Nanobody design against a PemK/MazF family toxin

The target was a type II toxin-antitoxin system PemK/MazF family toxin from Planctomycetota.

Target sequence: MPSTTTCKTGDVVLVRFPFTDLTTHKRRPVLVVSPNEFSARHGDIVIVPLTSRAQGREFQLDKWREAGLINPTWLKALIATVAESLVEKRLGSLHPKDEGKVASVLGTLIEAKFIG

Starting nanobody, numbered sequentially rather than by an antibody scheme: QVQLVESGGGLVQPGGSLRLSCAASGSISSLDGVGWYRQAPGKQRELVAHISSSGRTYYADSVKGRFTISRDNAKNTVYLQMNSLKPEDTAVYYCNELLEVDDDDETKYVSSEDSWGQGTQVTVSS

All structures and binding outcomes here were predicted from modeled interfaces, not measured.

Design 1. The mutation Tyr109Thr changed a residue in the binder's CDR3 whose ring only grazed target Ile70 and Asn71. The calculation strongly disfavored it relative to the starting design. No reliable binding geometry emerged. The tyrosine's faint contacts did not explain so large a loss, though its ring may have helped hold the long loop in shape.

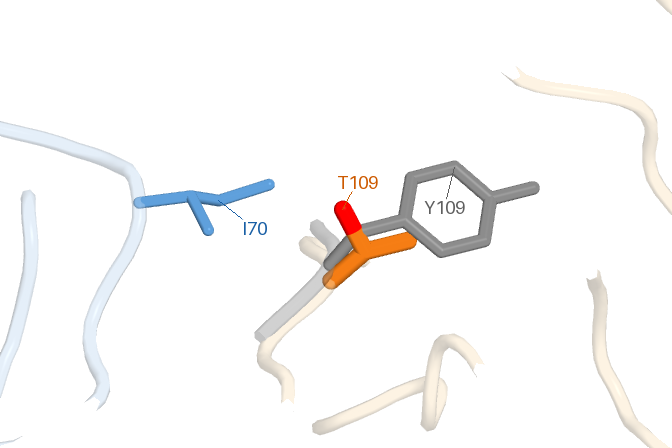
Tyr109Thr beside target Ile70, with the old side chain in gray, the new one in orange and the target in blue. These views use one predicted model apiece and draw its polar contacts as dashes; the description keeps to bonds found in a majority of the models.

Design 2. Ser112Leu, also made in the starting design, replaced a CDR3 serine that hydrogen-bonded to the backbone of target Arg90. This design was disfavored, and the nanobody could not be placed with confidence. Leucine has no hydroxyl to offer the target strand, and its bulk may have been hard to fit so near the backbone.

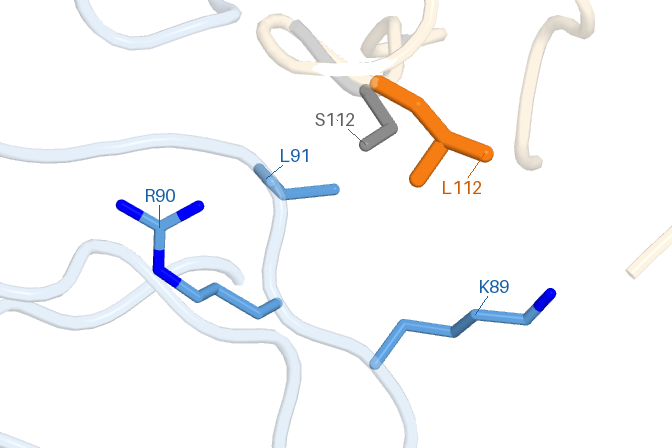
Ser112Leu with target Lys89, Arg90 and Leu91.

Design 3. Leu99Tyr was made at a CDR3 position that rested against target Leu14 and Lys89. The calculation favored it over the starting design, and it became the best design so far. Tyrosine kept both contacts and added a hydrogen bond to Lys89, while binder Asp104 gained a salt bridge with target Arg28. A ring tipped with a hydroxyl probably suited a patch offering both nonpolar surface and a lysine amine.

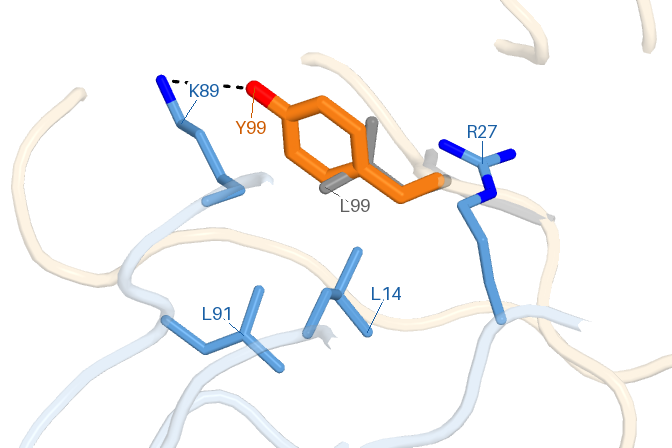
Leu99Tyr among target Leu14, Arg27, Lys89 and Leu91.

Design 4. Tyr99Ala and Tyr109Asp were introduced together into design 3. Binder Tyr99 had lain against target Leu14 and Lys89, hydrogen-bonding to the latter, while Tyr109 only brushed target Ile70 and Asn71. The pair was heavily disfavored and yielded no dependable complex. Alanine could not supply the packing of a ring, but replacing Tyr109 had already been costly alone, so either mutation could have been responsible.

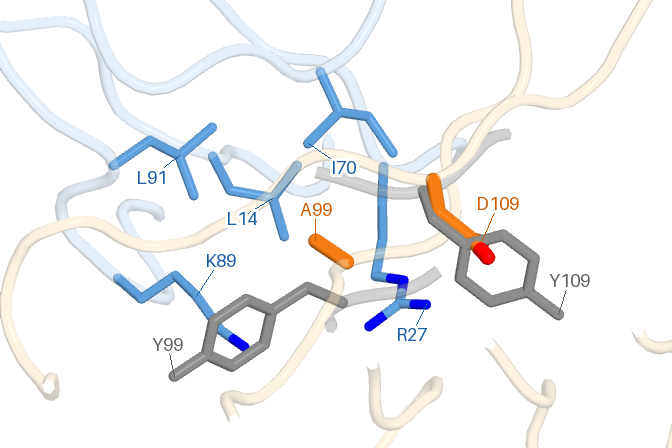
Tyr99Ala and Tyr109Asp with target Leu14, Arg27, Ile70, Lys89 and Leu91.

Design 5. Asp32Tyr in CDR1 and Asp114Phe in CDR3 replaced aspartates that formed salt bridges with target Arg27 and Arg90, respectively. Compared with design 3, the result was disfavored. Tyr32 leaned on Arg27, Phe114 lay across target Arg90, Leu91 and Gly92, and binder Val101 lost touch with target Leu14. The added packing apparently did not repay what was lost, although the two mutations could not be judged separately.

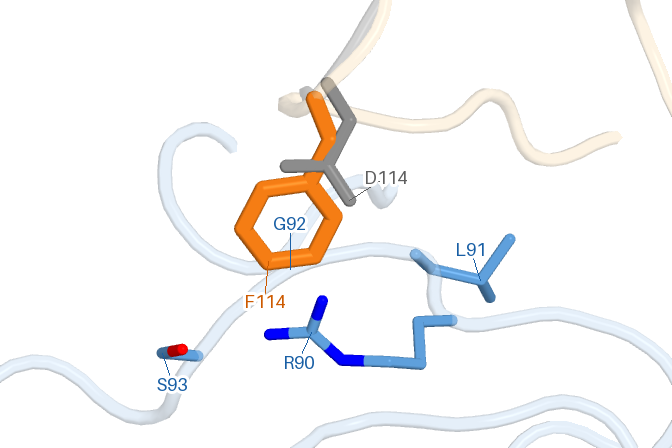
Asp114Phe alongside target Arg90, Leu91, Gly92 and Ser93.

Design 6. Asp103His altered a CDR3 aspartate that nestled against target Thr51 and Ser52, hydrogen-bonding to both side chains and to the Ser52 backbone. It was disfavored by the calculation against design 3. Histidine touched target Pro29 and Ser52 and still bonded to the serine, but the bonds to Thr51 and the backbone were gone. Binder Ser112 also gained contact with target Lys89. The compact carboxylate seemed better matched to this loop's cluster of hydrogen-bond donors.

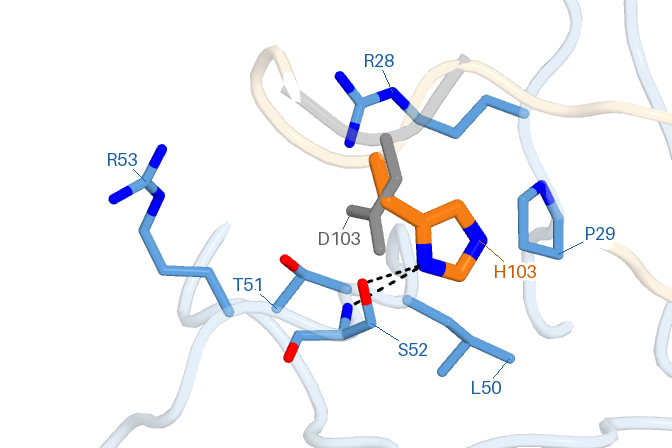
Asp103His near target Arg28, Pro29, Thr51, Ser52 and Arg53.

Design 7. Asp103Phe was combined with Val110Ile. The aspartate had been hydrogen-bonded to target Thr51 and Ser52, and the valine had sat against target Leu14 and Leu91. The calculation strongly disfavored the combination, leaving design 3 in place. No trustworthy arrangement of the chains was found. Phenylalanine's inability to make those hydrogen bonds was a plausible cause, though the larger isoleucine may also have contributed.

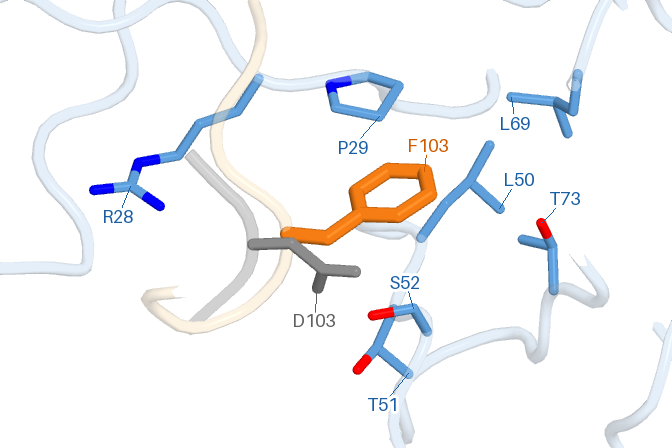
Asp103Phe with target residues including Arg28, Pro29, Thr51 and Ser52.

Design 8. Asp114Tyr changed the binder's salt-bridge partner for target Arg90. Favored over design 3, it was carried forward together with Leu99Tyr. The ring covered target Arg90, Leu91 and Gly92, and the tyrosine hydrogen-bonded to Ser93. Elsewhere, binder Tyr99, Asp102 and Val110 gained interactions with target Leu91, Lys26 and Pro29, respectively, while binder Val101 left target Leu14 and binder Glu113 left target Gly68. Broad coverage of this strand appeared more useful than the charge pair. The loss in design 5 might therefore have come from Asp32Tyr or from phenylalanine's missing hydroxyl.

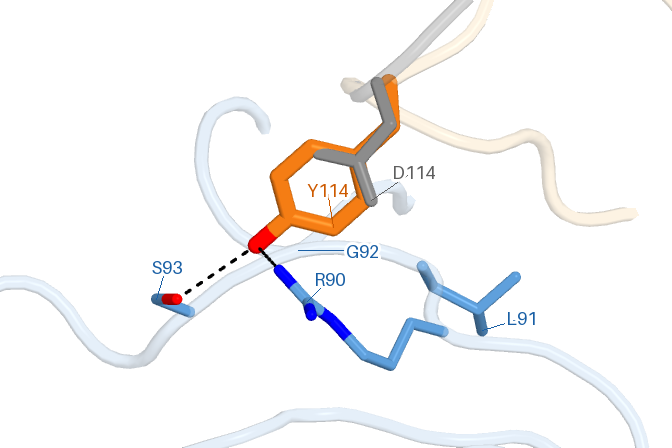
Asp114Tyr beside target Arg90, Leu91, Gly92 and Ser93.

Design 9. Asp102Leu and Asp105Pro fell in the acidic stretch of CDR3. Asp102 had formed salt bridges with target Lys26 and Arg28 and a backbone hydrogen bond with Arg27, whereas Asp105 scarcely reached Lys26. Against design 8, the pair was strongly disfavored. Leu102 kept the backbone bond and touched Arg28, and Pro105 met target Arg53, but both salt bridges vanished, as did one between binder Asp104 and target Lys76. Removing negative charge from such a basic patch probably hurt, and proline may also have distorted the loop.

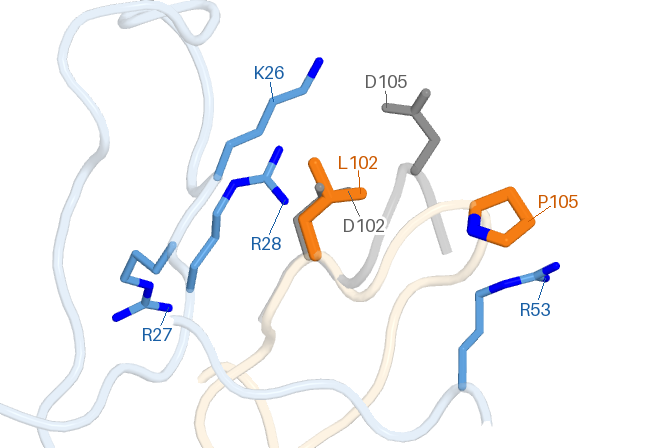
Asp102Leu and Asp105Pro with target Lys26, Arg27, Arg28 and Arg53.

Design 10. Val101Gln and Glu106Asp replaced a valine lying against target Arg27 and Pro29 and a glutamate paired with target Arg53. The calculation disfavored this design relative to design 8. Gln101 retained only the Pro29 contact, Asp106 had no lasting partner, and binder Asp104 lost its salt bridge with target Lys76. Aspartate was perhaps too short to reach the arginine despite carrying the same charge, but its effect was not separated from that of the glutamine.

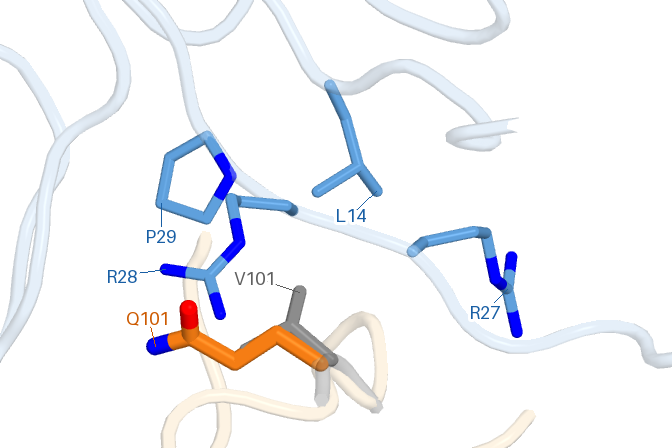
Val101Gln among target Leu14, Arg27, Arg28 and Pro29.

Design 11. Val101Leu and Tyr114Leu put leucine at positions that had contacted target Arg27 and Pro29, and target Arg90 through Ser93, respectively. This design was disfavored by a wide margin against design 8, and its binding mode could not be modeled reliably. Leucine lacks both the flat face and hydroxyl of tyrosine and the branching near the backbone of valine, and either difference could have mattered.

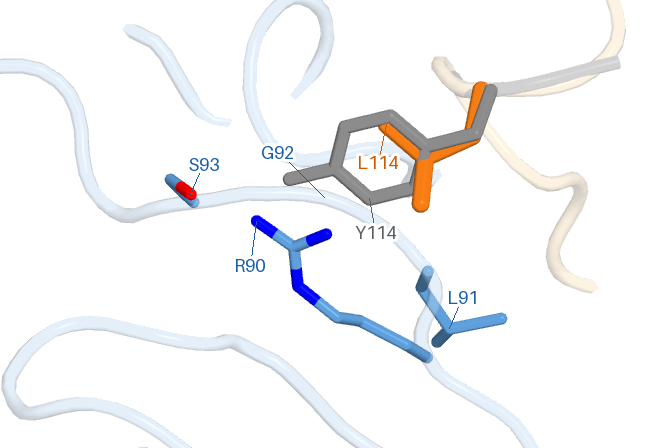
Tyr114Leu with target Arg90, Leu91, Gly92 and Ser93.

Design 12. Lys108Ala was paired with Glu113Ile. Lys108 had hydrogen-bonded to target Ser52, while Glu113 had touched target Glu66 and Gly92 and shared a backbone hydrogen bond with Leu91. The calculation favored the pair over design 8, so both mutations joined the best design so far. Ala108 made no persistent contact, and Ile113 kept those of the glutamate, so no new contact explained the gain. Removing an acid beside Glu66, or a lysine near a basic surface, may have eased repulsion, but neither mutation was tested alone.

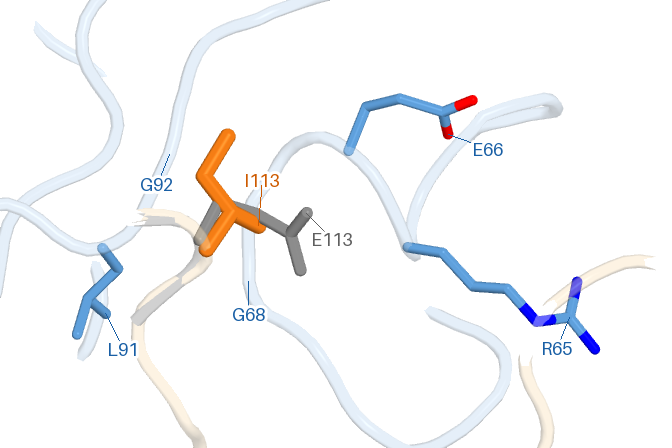
Glu113Ile near target Arg65, Glu66, Gly68, Leu91 and Gly92.

Design 13. Glu100Pro and Val101Ile changed neighboring CDR3 residues. The Glu100 backbone had hydrogen-bonded to target Arg27, and Val101 had rested on Arg27 and Pro29. Relative to design 12, the result was strongly disfavored. Ile101 kept the valine's contacts, but Pro100 lost the hydrogen bond and hardly met Arg27. Target Arg28 also switched its salt bridge from binder Asp102 to Asp104. Proline's constrained backbone was a likely source of the disturbance, although isoleucine could not be cleared.

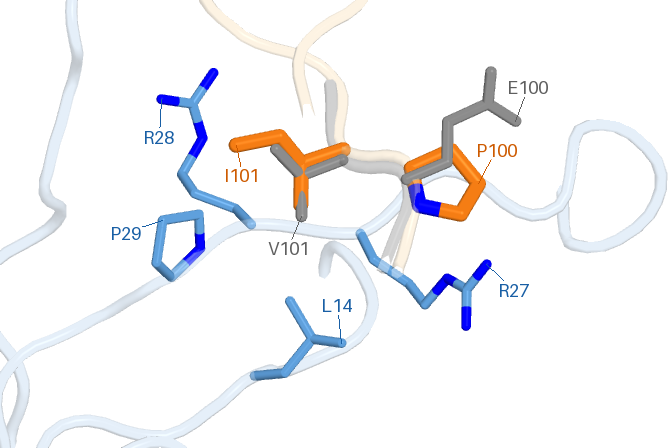
Glu100Pro and Val101Ile with target Leu14, Arg27, Arg28 and Pro29.

Design 14. Ser111Gln replaced a CDR3 serine that bonded to the backbone of target Gly68 through both its own backbone and its hydroxyl. The calculation was essentially indifferent, and design 12 was retained. Glutamine preserved the bond between backbones and traded the side-chain bond for contact with target Ile70. The loss and gain seemed roughly to cancel.

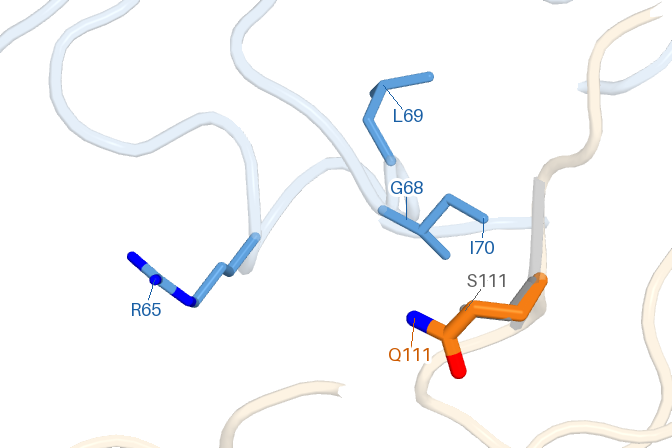
Ser111Gln beside target Arg65, Gly68, Leu69 and Ile70.

Design 15. Tyr99Arg and Tyr114Asp were made together. Tyr99 had contacted target Leu14, Lys89 and Leu91, with a hydrogen bond to the lysine, and Tyr114 had covered target Arg90 through Gly92. The calculation heavily disfavored the pair against design 12, and no credible complex was obtained. Restoring Asp114 reversed an earlier improvement, while arginine probably brought an unwelcome positive charge close to Lys89. The share due to each remained unknown.

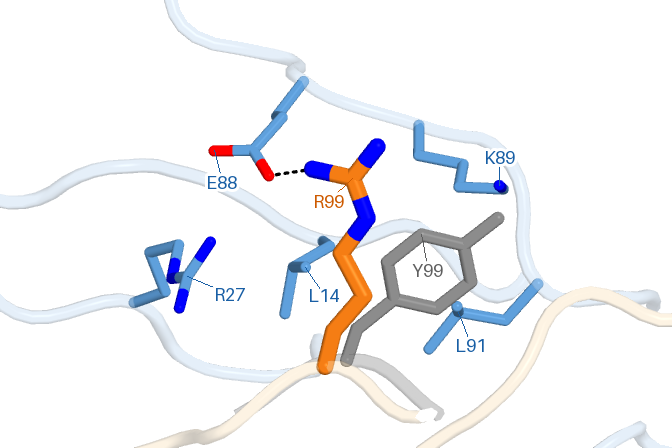
Tyr99Arg among target Leu14, Arg27, Glu88, Lys89 and Leu91.

Design 16. Asp32Asn substituted an amide for the CDR1 carboxylate that formed a salt bridge with target Arg27. It was strongly disfavored compared with design 12. Asparagine still hydrogen-bonded to Arg27, but binder Leu47 and Tyr99 lost contact with target Ile70 and Leu91, respectively, and binder Ser111 lost its side-chain bond to target Gly68. Because asparagine and aspartate are nearly the same size, the negative charge itself appeared to matter.

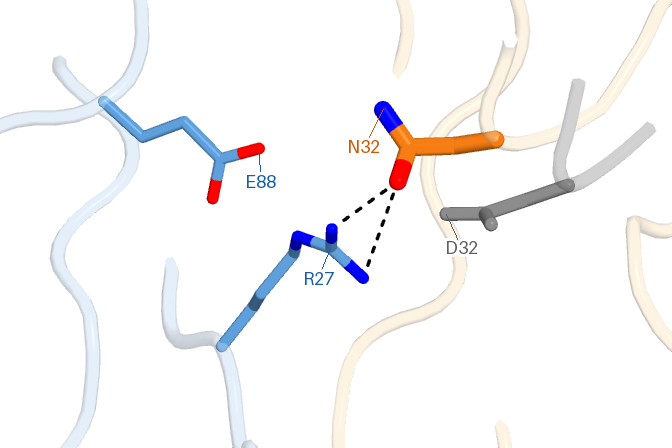
Asp32Asn with target Arg27 and Glu88.

Design 17. Val101Tyr enlarged the CDR3 side chain that lay against target Arg27 and Pro29. It came out about level with design 12 and was not kept. Tyrosine additionally reached target Arg28, whose salt bridge moved from binder Asp102 to Asp103. Asp102 also lost its backbone bond to target Arg27, and binder Gln44 shifted its hydrogen bond from target Arg65 to Glu66. The ring apparently fitted, but the surrounding rearrangement may have offset its extra packing.

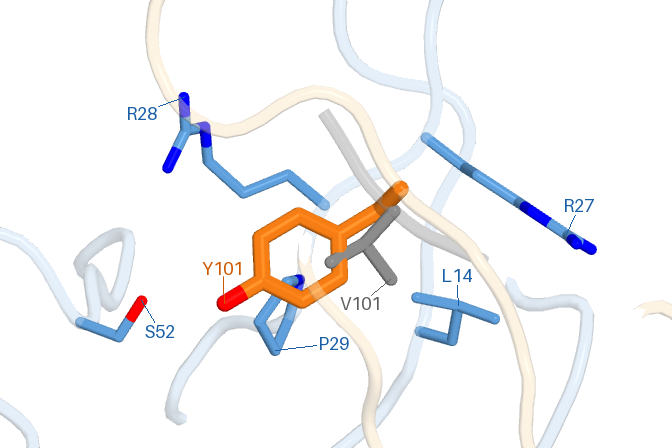
Val101Tyr near target Leu14, Arg27, Arg28, Pro29 and Ser52.

Design 12 was the best overall, carrying Leu99Tyr, Lys108Ala, Glu113Ile and Asp114Tyr. The calculation strongly favored it over the starting design, and its interface was predicted with moderate confidence.

Final sequence: QVQLVESGGGLVQPGGSLRLSCAASGSISSLDGVGWYRQAPGKQRELVAHISSSGRTYYADSVKGRFTISRDNAKNTVYLQMNSLKPEDTAVYYCNELYEVDDDDETAYVSSIYSWGQGTQVTVSS

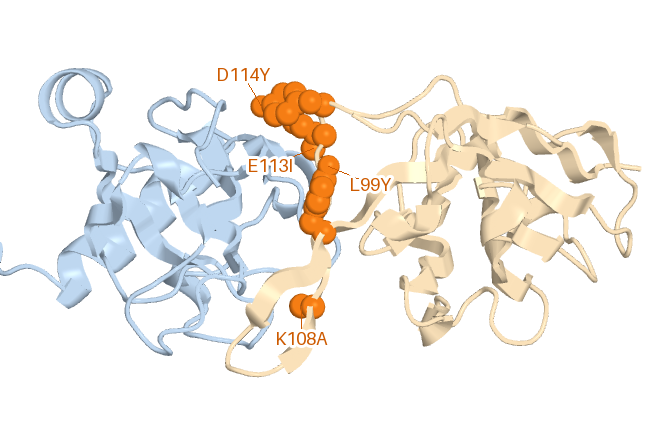
The whole final complex, with the target in pale blue, the binder in pale orange and the side chains that differ from the start as orange spheres.

Against this target, the predictions favored acidic side chains facing the basic surface. Binder Asp32 paired with target Arg27, and even its neutral counterpart was a poor substitute. The binder's run from Asp102 to Glu106 engaged target Lys26, Arg28, Arg53 and Lys76, with Asp103 fitting the hydrogen-bond donors of target Thr51 and Ser52.

Along the target strand from Lys89 to Ser93, the predictions favored packing, with tyrosine at binder positions 99 and 114 and a small serine rather than leucine at 112. Uncharged residues at 108 and 113 were favored as a pair. Binder Val101 and Val110 supplied nonpolar contacts, the backbone at 100, 102, 111 and 113 supplied hydrogen bonds, and framework Tyr37, Gln44, Arg45 and Leu47 held the target around Arg65 and Ile70. Tyrosine at binder position 101 and glutamine at 111 were tolerated without benefit.

The clearest changes to avoid, as predicted from single mutations, were Asp32Asn and Tyr109Thr, followed by Asp103His and Ser112Leu. Paired mutations also argued, less directly, against removing the tyrosines at 99 and 114, stripping or shortening the acids at 102 to 106, and placing proline in the acidic part of CDR3.